# Side-chain changes in a minibinder against a DUF3168 protein

The target is a DUF3168 domain-containing protein from an unclassified member of the Planctomycetota, and the sequence used here may represent a single domain.

Target sequence: MNLEQVIHQRWAASETLNALLPAEHVKTGRSFGDPLPYATLTRLKNRTVFRTNAGDALDEVTLRVNVWHDDYDAGRAITEQVKAAFDRSDFALSGGDRVVQMRRTDDSASQHDDGTWQFTIEFLLEIHLPSGT

The binder is a miniprotein of 63 residues.

Starting binder sequence: MKKIEMEFLGLKTPLKAILEGNKVHFSKGFTIEIDDVKENDDMPEVAKKLRRLKKKHKKELER

In silico complex, binder last:
Amino acid sequence: MNLEQVIHQRWAASETLNALLPAEHVKTGRSFGDPLPYATLTRLKNRTVFRTNAGDALDEVTLRVNVWHDDYDAGRAITEQVKAAFDRSDFALSGGDRVVQMRRTDDSASQHDDGTWQFTIEFLLEIHLPSGT
Amino acid sequence: MKKIEMEFLGLKTPLKAILEGNKVHFSKGFTIEIDDVKENDDMPEVAKKLRRLKKKHKKELER
């Protein structure tokens, strides 16, 4: 499963979102020293809901997207396009894994002491992992 | 009609069950029906419906 890689690919394929913040500025887990604007993807939780004796599983993954920007309106526009691109979506992952639902569970914005805006969006992803047989 | 043996996790105690048709038979001896399970649903769709069942009946499953 390469969830972040597929998220990145879908970001790049979302024409309006990619025009506002290109996928090459979206990083997994790191936020050090990047020029504004940029975004980060972080898995907060991975929890198995059930598994079958045949080896299927359904997992819940919480994914946090942070968008960092020095301009509130521009950062908000990017954030709205992140929601438009991903909320209520389903899509294939590698190896036959599938996101059967991606649903936004939270969003917020805060401004840091240096004036930088941080926009946070959290998604719950339900992922079917097929059996190996 | 296939039987799918499974274990629900993330409860106070993991709970074994068997899906047969549109019915989930729990090891505690009770049965819950899944609304709208179709014979031609693939496993991703079945899994989605099983997750909804768990969420809807969580208190019952944890008793």
């Amino acid at each position: 499963m390469n969830l972040e890689q597929v998220i990145h690919q879908r970001w790049a394929a979302s024409e309006t979102l990619n025009a506002l913040l290109p996928a090459e500025h979206v990083k997994t887990g790191r936020s050090f020293g990047d020029p504004l604007p940029y975004a980060t993807l972080t898995r907060l939780k991975n929890r198995t809901v059930f598994r079958t004796n045949a080896g299927d599983a359904l997992d819940e993954v919480t994914l946090r997207v942070n968008v960092w920007h020095d301009d509130y309106d521009a950062g908000r526009a990017i954030t709205e396009q992140v929601k438009a691109a991903f909320d209520r979506s389903d899509f294939a992952l590698s190896g036959g894994d599938r996101v059967v639902q991606m649903r936004r569970t939270d969003d917020s914005a805060s401004q840091h002491d240096d004036g930088t805006w941080q926009f946070t969006i959290e998604f719950l992803l339900e992922i079917h992992l097929p059996s190996g047989t | 009609m296939k039987k799918i043996e499974m274990e629900f996790l993330g409860l106070k105690t993991p709970l074994k069950a068997i899906l047969e048709g549109n019915k989930v038979h729990f090891s505690k001896g009770f049965t819950i029906e899944i609304d709208d399970v179709k014979e031609n649903d693939d496993m991703p769709e079945v899994a989605k419906k099983l997750r909804r069942l768990k969420k809807k009946h969580k208190k019952e499953l944890e008793r």

The site lies mostly on the target's β-strands. It comprises the stretch from T48 to T52, the loop residue N53, and the strand residues D56, A57, L58, E60, V100, L124, E126 and H128. The binder's first strand and the loop after it, residues 4 to 9, run alongside target residues 48 to 53. Its first helix, from M43 to K55, lies across the neighboring surface.

All structures and binding outcomes here are computed from models, not measured. Each trial alters the best design so far, called the reference, and is compared with it. The starting design is the first reference.

## Trial 1: R51K

Binder R51, in the helix, packs against target V49, L58 and E126 and forms salt bridges with E60 and E126, while lying near the like charge of target R103. Replacing it with lysine is predicted to impair binding, so the reference keeps arginine.

K51 retains the salt bridges and the packing, adds contact with E60 and is no longer close to R103. These contacts do not explain the loss.

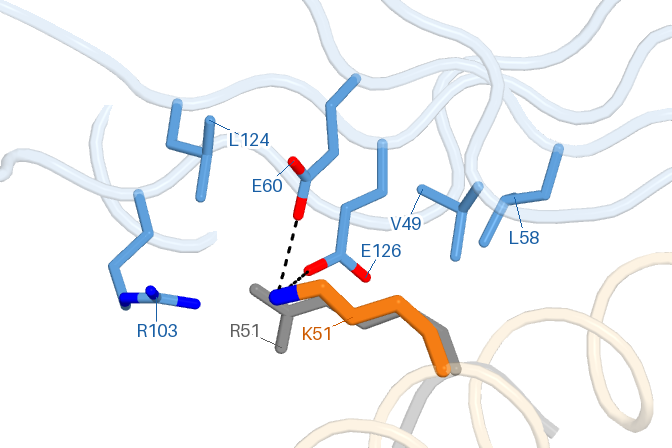
R51K, with the old side chain in gray, the new one in orange, and target V49, L58, E60, R103, L124 and E126 in blue. Each close-up shows one of several predicted models, with close polar atoms joined by dashes; a bond that most other predictions lack is treated as absent in the text.

## Trial 2: F8M

Binder F8, in the strand, rests against target F50. With methionine here, the design is a poorer predicted binder and is set aside.

M8 only grazes target V49 and F50, although binder K54 gains a hydrogen bond to the backbone of V49. A flexible chain probably cannot reproduce the broad contact between two aromatic rings.

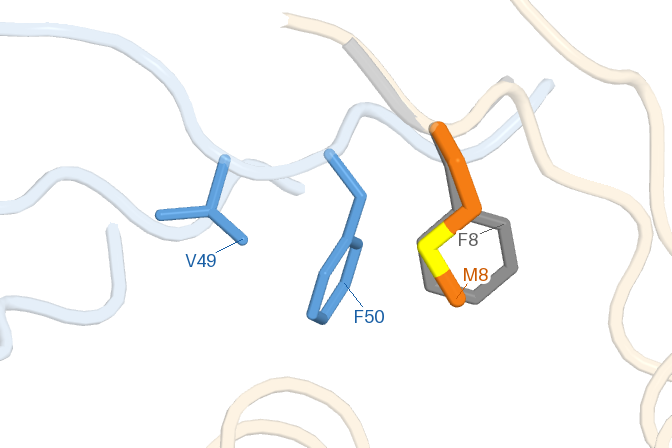
F8M at target V49 and F50.

## Trial 3: I4Y

Binder I4 lies against target T52 at one end of the paired strands. Tyrosine in its place is disfavored by the calculation, and I4 stays.

Y4 contacts target A54 instead of T52. Binder E5 trades a side-chain hydrogen bond to target N53 for one involving the backbone, binder M6 reaches target F50, and binder M43 shifts from target D56 to H128. The ring may be too large for the space isoleucine occupies, unsettling its neighbors.

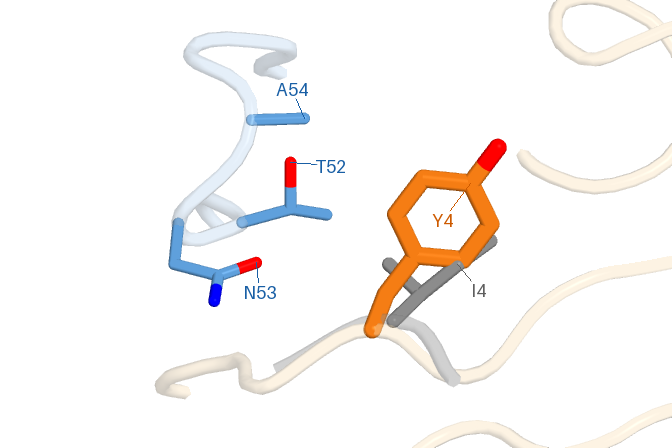
I4Y beside target T52, N53 and A54.

## Trial 4: E7S

Binder E7 pairs with target R51 through backbone hydrogen bonding. Shortening it to serine is predicted to be harmless, but offers no gain and is not adopted.

S7 keeps the same backbone pairing. The position appears to contribute mainly through its main chain, which serine supplies as well as glutamate does.

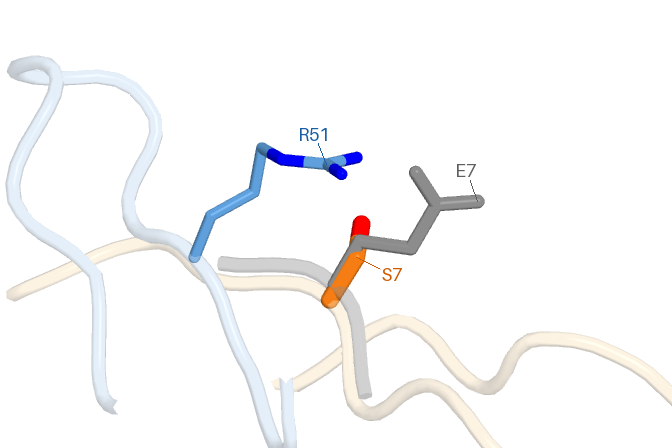
E7S opposite target R51.

## Trial 5: P44K

Binder P44, early in the helix, touches target R98 and H128. The lysine variant is far inferior by the score, leaving the reference as it is.

The model gives no reliable placement for this binder, so new contacts cannot be assigned. A long, positive side chain may be unwelcome near target R98, and the rigidity of proline may also help shape the start of the helix.

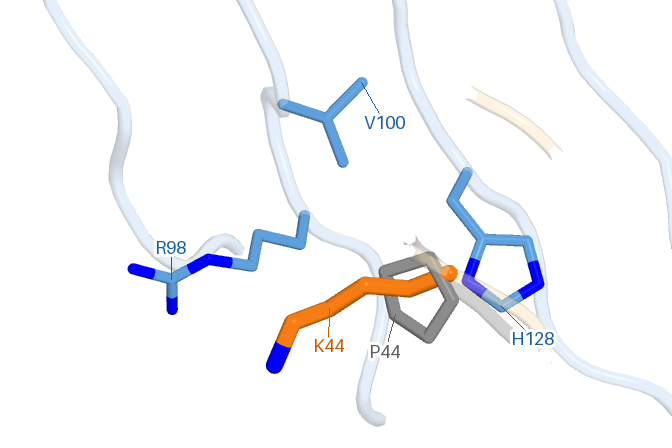
P44K near target R98, V100 and H128.

## Trial 6: L9K

Binder L9, in the loop after the strand, contacts target T48 and R51 and makes a backbone hydrogen bond with V49. Lysine leaves predicted binding about the same, and leucine is retained.

K9 preserves these interactions and also packs against V49, though its charge comes close to target R51. The hydrocarbon part of lysine can plausibly stand in for leucine, with any repulsion small or offset.

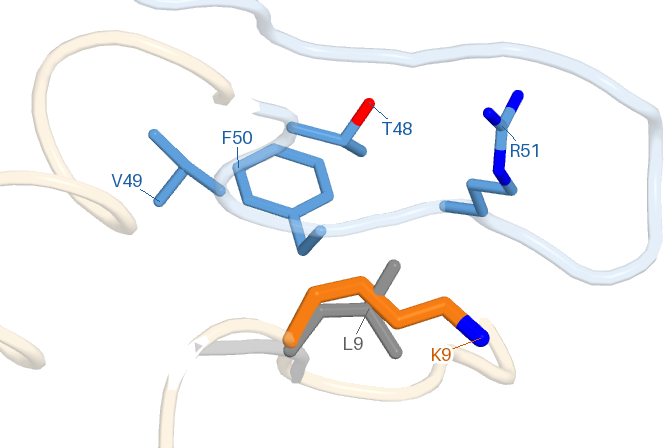
L9K along target T48, V49, F50 and R51.

## Trial 7: E7P

Proline now replaces binder E7, the backbone partner of target R51. The change is predicted to impair binding severely and is discarded.

The binder has no dependable position on the target in the model. Proline lacks an amide hydrogen and restricts the backbone, so it probably disrupts the strand pairing that serine preserves.

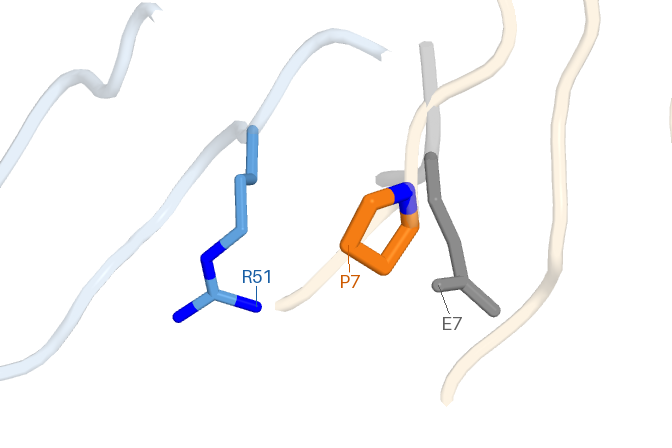
E7P opposite target R51.

## Trial 8: M6R

Binder M6 sits in the middle of the strand's contact region, against target T52. Arginine here makes a much poorer predicted binder, and methionine remains.

The calculation does not settle on a credible complex. One likely difficulty is that a bulky, charged group takes over a nonpolar packing role, close to the positive charge of target R51.

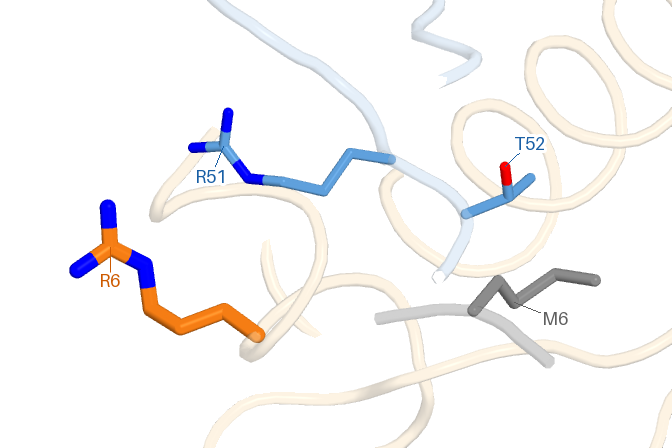
M6R near target R51 and T52, with the variant laid onto the earlier design's pose.

## Trial 9: F8Y

Tyrosine adds a hydroxyl to binder F8, the ring that meets target F50. The calculation rates the two designs about equally, so the reference is unchanged.

Y8 still packs against F50. Taken with the methionine result, this suggests that the aromatic ring is the useful feature and that the hydroxyl makes little difference.

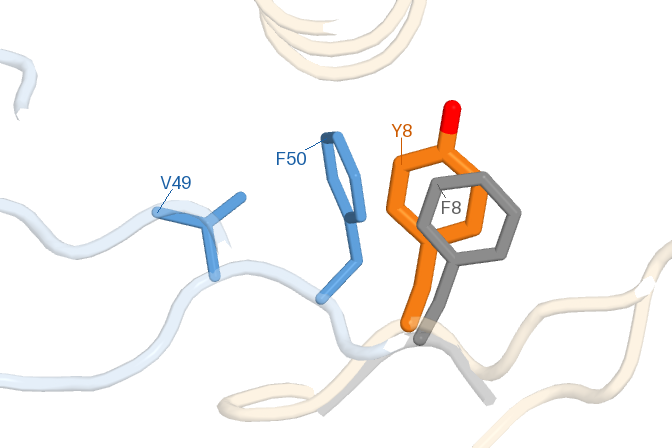
F8Y at target V49 and F50.

## Trial 10: M43S

Binder M43, at the start of the helix, contacts target D56. Serine is predicted to be neither helpful nor harmful, and is not carried forward.

The binder, however, docks differently. S43 hydrogen bonds to target R47 and the backbone of T48, and packs against V49. Because the similar outcome comes from another arrangement, it does not show that methionine is dispensable in the original one.

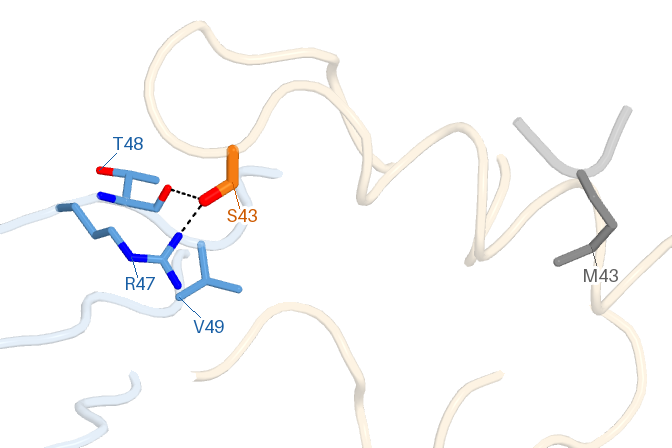
M43S beside target R47, T48 and V49, with the old binder laid onto the new pose.

## Trial 11: L9V

Valine shortens binder L9, which touches target T48 and R51 and pairs with the backbone of V49. Predicted binding is essentially unchanged, and the reference keeps L9.

V9 packs against T48 and V49, loses contact with R51 and maintains the backbone hydrogen bond. Since leucine, lysine and valine perform alike, that shared bond probably matters more than the side chain.

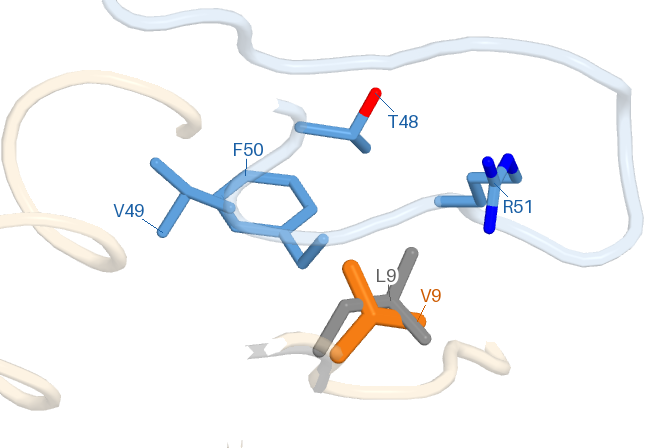
L9V along target T48, V49, F50 and R51.

## Trial 12: A47F

Binder A47 points from the helix toward target F50, L58 and H128. Enlarging it to phenylalanine is predicted to improve binding, and this variant becomes the reference.

F47 keeps those partners and extends to target T52, D56 and A57. The ring appears to fill space that alanine leaves open, covering more of a partly hydrophobic patch. The rest of the interface adjusts: binder L9 gains packing with target V49 and binder K54 with target F50. Meanwhile, binder P44, K48 and R51 lose contact with target R98, V100 and V49, respectively.

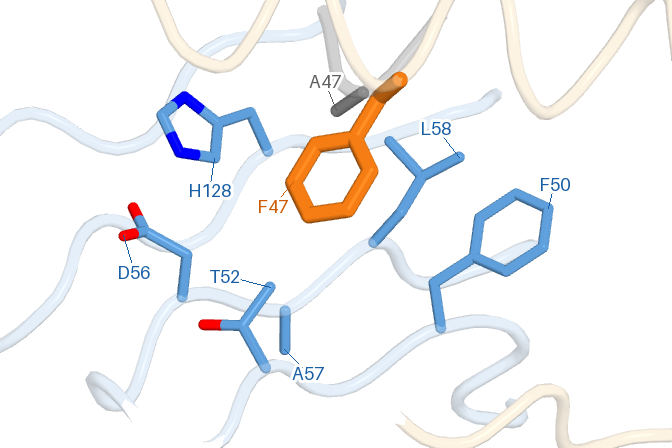
A47F among target F50, T52, D56, A57, L58 and H128.

## Trial 13: R51K

With F47 in place, binder R51 packs against target L58 and E126 and forms a salt bridge with E126, but no longer with E60. Lysine in this setting is superior by the score, so the reference now carries both A47F and R51K.

K51 packs against target F50 and E126 and bridges to both E60 and E126. The same change is disfavored in trial 1, where arginine already reaches both glutamates. In the interface as adjusted around F47, the slimmer lysine may fit better and so recover the E60 interaction. The predicted value of a change can thus depend on its neighbors.

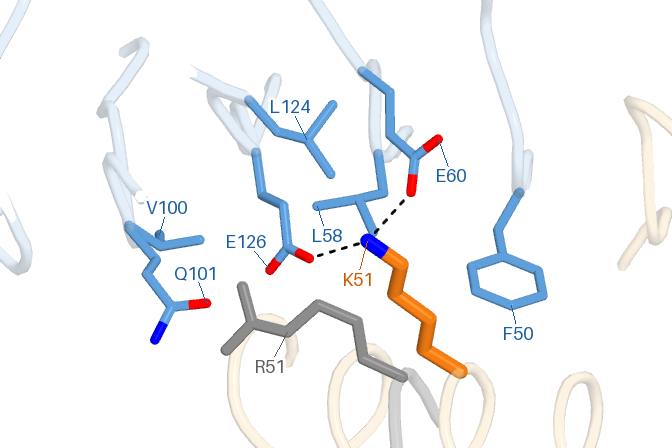
R51K among target F50, L58, E60, V100, Q101, L124 and E126.

## Trial 14: E7D

In the current reference, binder E7 forms a salt bridge with target R51 in addition to their backbone pairing. Aspartate has little effect on predicted binding, and glutamate is kept.

The shorter D7 loses the salt bridge but holds the backbone hydrogen bonding. This agrees with the serine and proline results, which also point to the main chain as the main contributor.

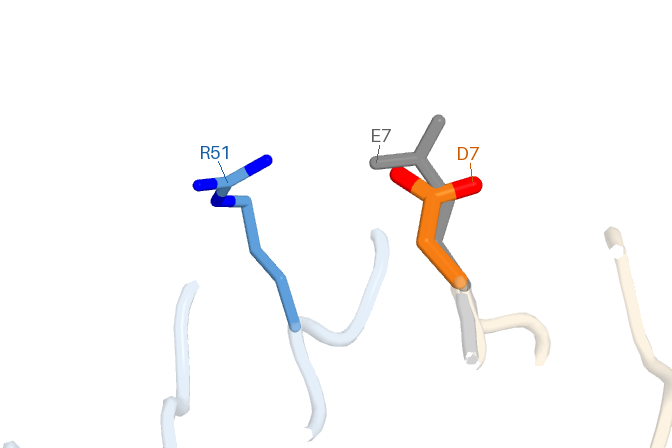
E7D opposite target R51.

## Trial 15: M43E

Binder M43 now lies against both target D56 and H128. Glutamate here is strongly disfavored by the calculation and is rejected.

E43 gives up that packing and places a negative charge near D56, a likely source of repulsion. Binder F47 also loses contact with target F50, L9 with target V49, and E7 its salt bridge with target R51. New packing by binder M6 on target F50 and binder K51 on target E60 evidently does not compensate.

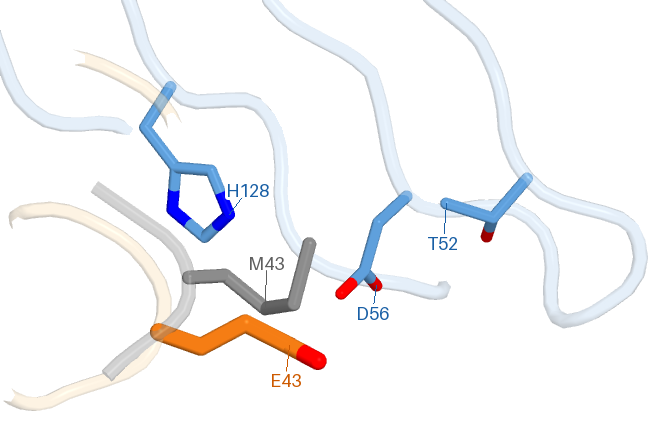
M43E near target T52, D56 and H128.

## Trial 16: M43N

Uncharged, polar asparagine replaces binder M43 at its contact with target D56 and H128. This change is predicted to be very harmful, and the reference stands.

The binder moves to a different pose, where N43 hydrogen bonds to target R47 and the backbone of T48. Charge repulsion therefore cannot be the whole story at this position, and methionine's packing probably helps hold the original arrangement. Serine makes similar bonds without a predicted penalty, but it is tested before A47F and R51K, so the two are not directly comparable.

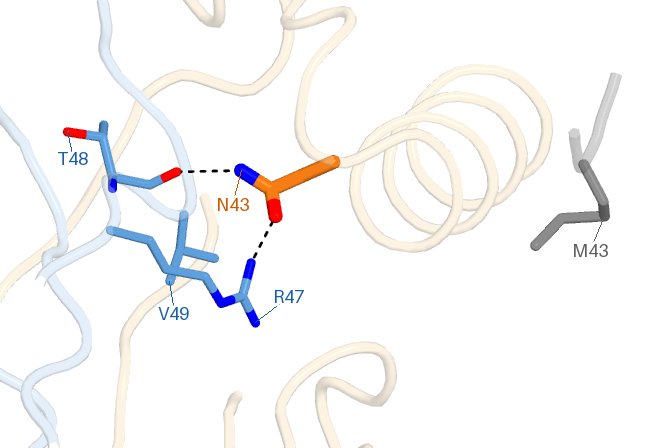
M43N beside target R47, T48 and V49, with the old binder laid onto the new pose.

## Trial 17: F47P

Binder F47 spans target F50, T52, D56, A57, L58 and H128. Proline at this position yields a poorer predicted binder, so phenylalanine is retained.

The binder shifts to another pose, in which P47 makes no lasting contact with the target. The change removes the large packing surface and puts a helix-breaking residue within the helix, and either effect could contribute.

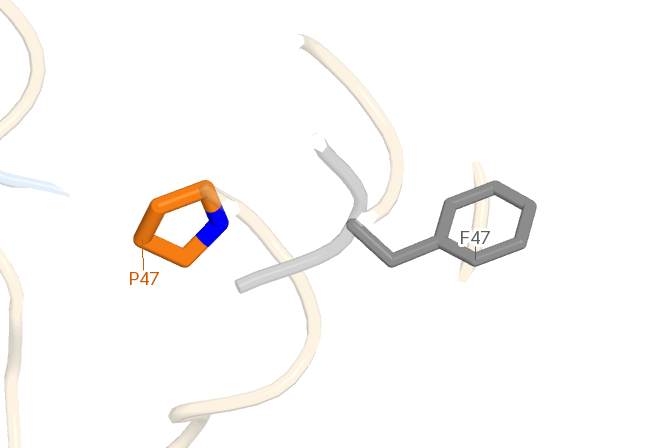
F47P, with the old binder laid onto the new pose and no target residue close enough to be drawn.

## The final design

The best design is the reference established in trial 13, which differs from the start by A47F and R51K. It is a far better predicted binder than the starting design, and its interface is modeled with confidence.

Final binder sequence: MKKIEMEFLGLKTPLKAILEGNKVHFSKGFTIEIDDVKENDDMPEVFKKLKRLKKKHKKELER

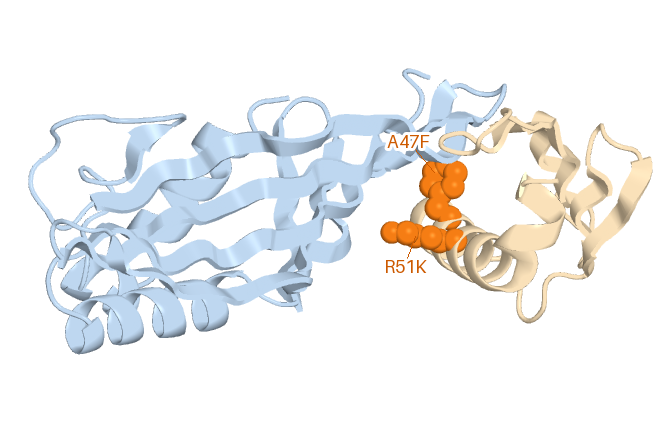
The final complex, with the target in pale blue, the binder in pale orange and the side chains changed by A47F and R51K as orange spheres.

## What this target wants from a binder

The predictions favor a strand that pairs with the target's backbone, joining binder E5, E7 and L9 to target N53, R51 and V49. Positions 7 and 9 tolerate varied side chains as long as that pairing survives, but proline at 7 should be avoided. Nonpolar I4 and M6 suit target T52 better than tyrosine at 4 or arginine at 6. Position 8 does best with an aromatic ring, phenylalanine or tyrosine, against target F50.

On the helix, the calculations favor phenylalanine at 47 to cover the patch around target F50, L58 and H128, with binder L50 and K54 also packing against F50. Position 51 suits a positive side chain that reaches target E60 and E126: lysine when 47 is phenylalanine, arginine when it is alanine. M43 and P44 are best kept near target H128. The helix changes to avoid are glutamate or asparagine at 43, lysine at 44 and proline at 47.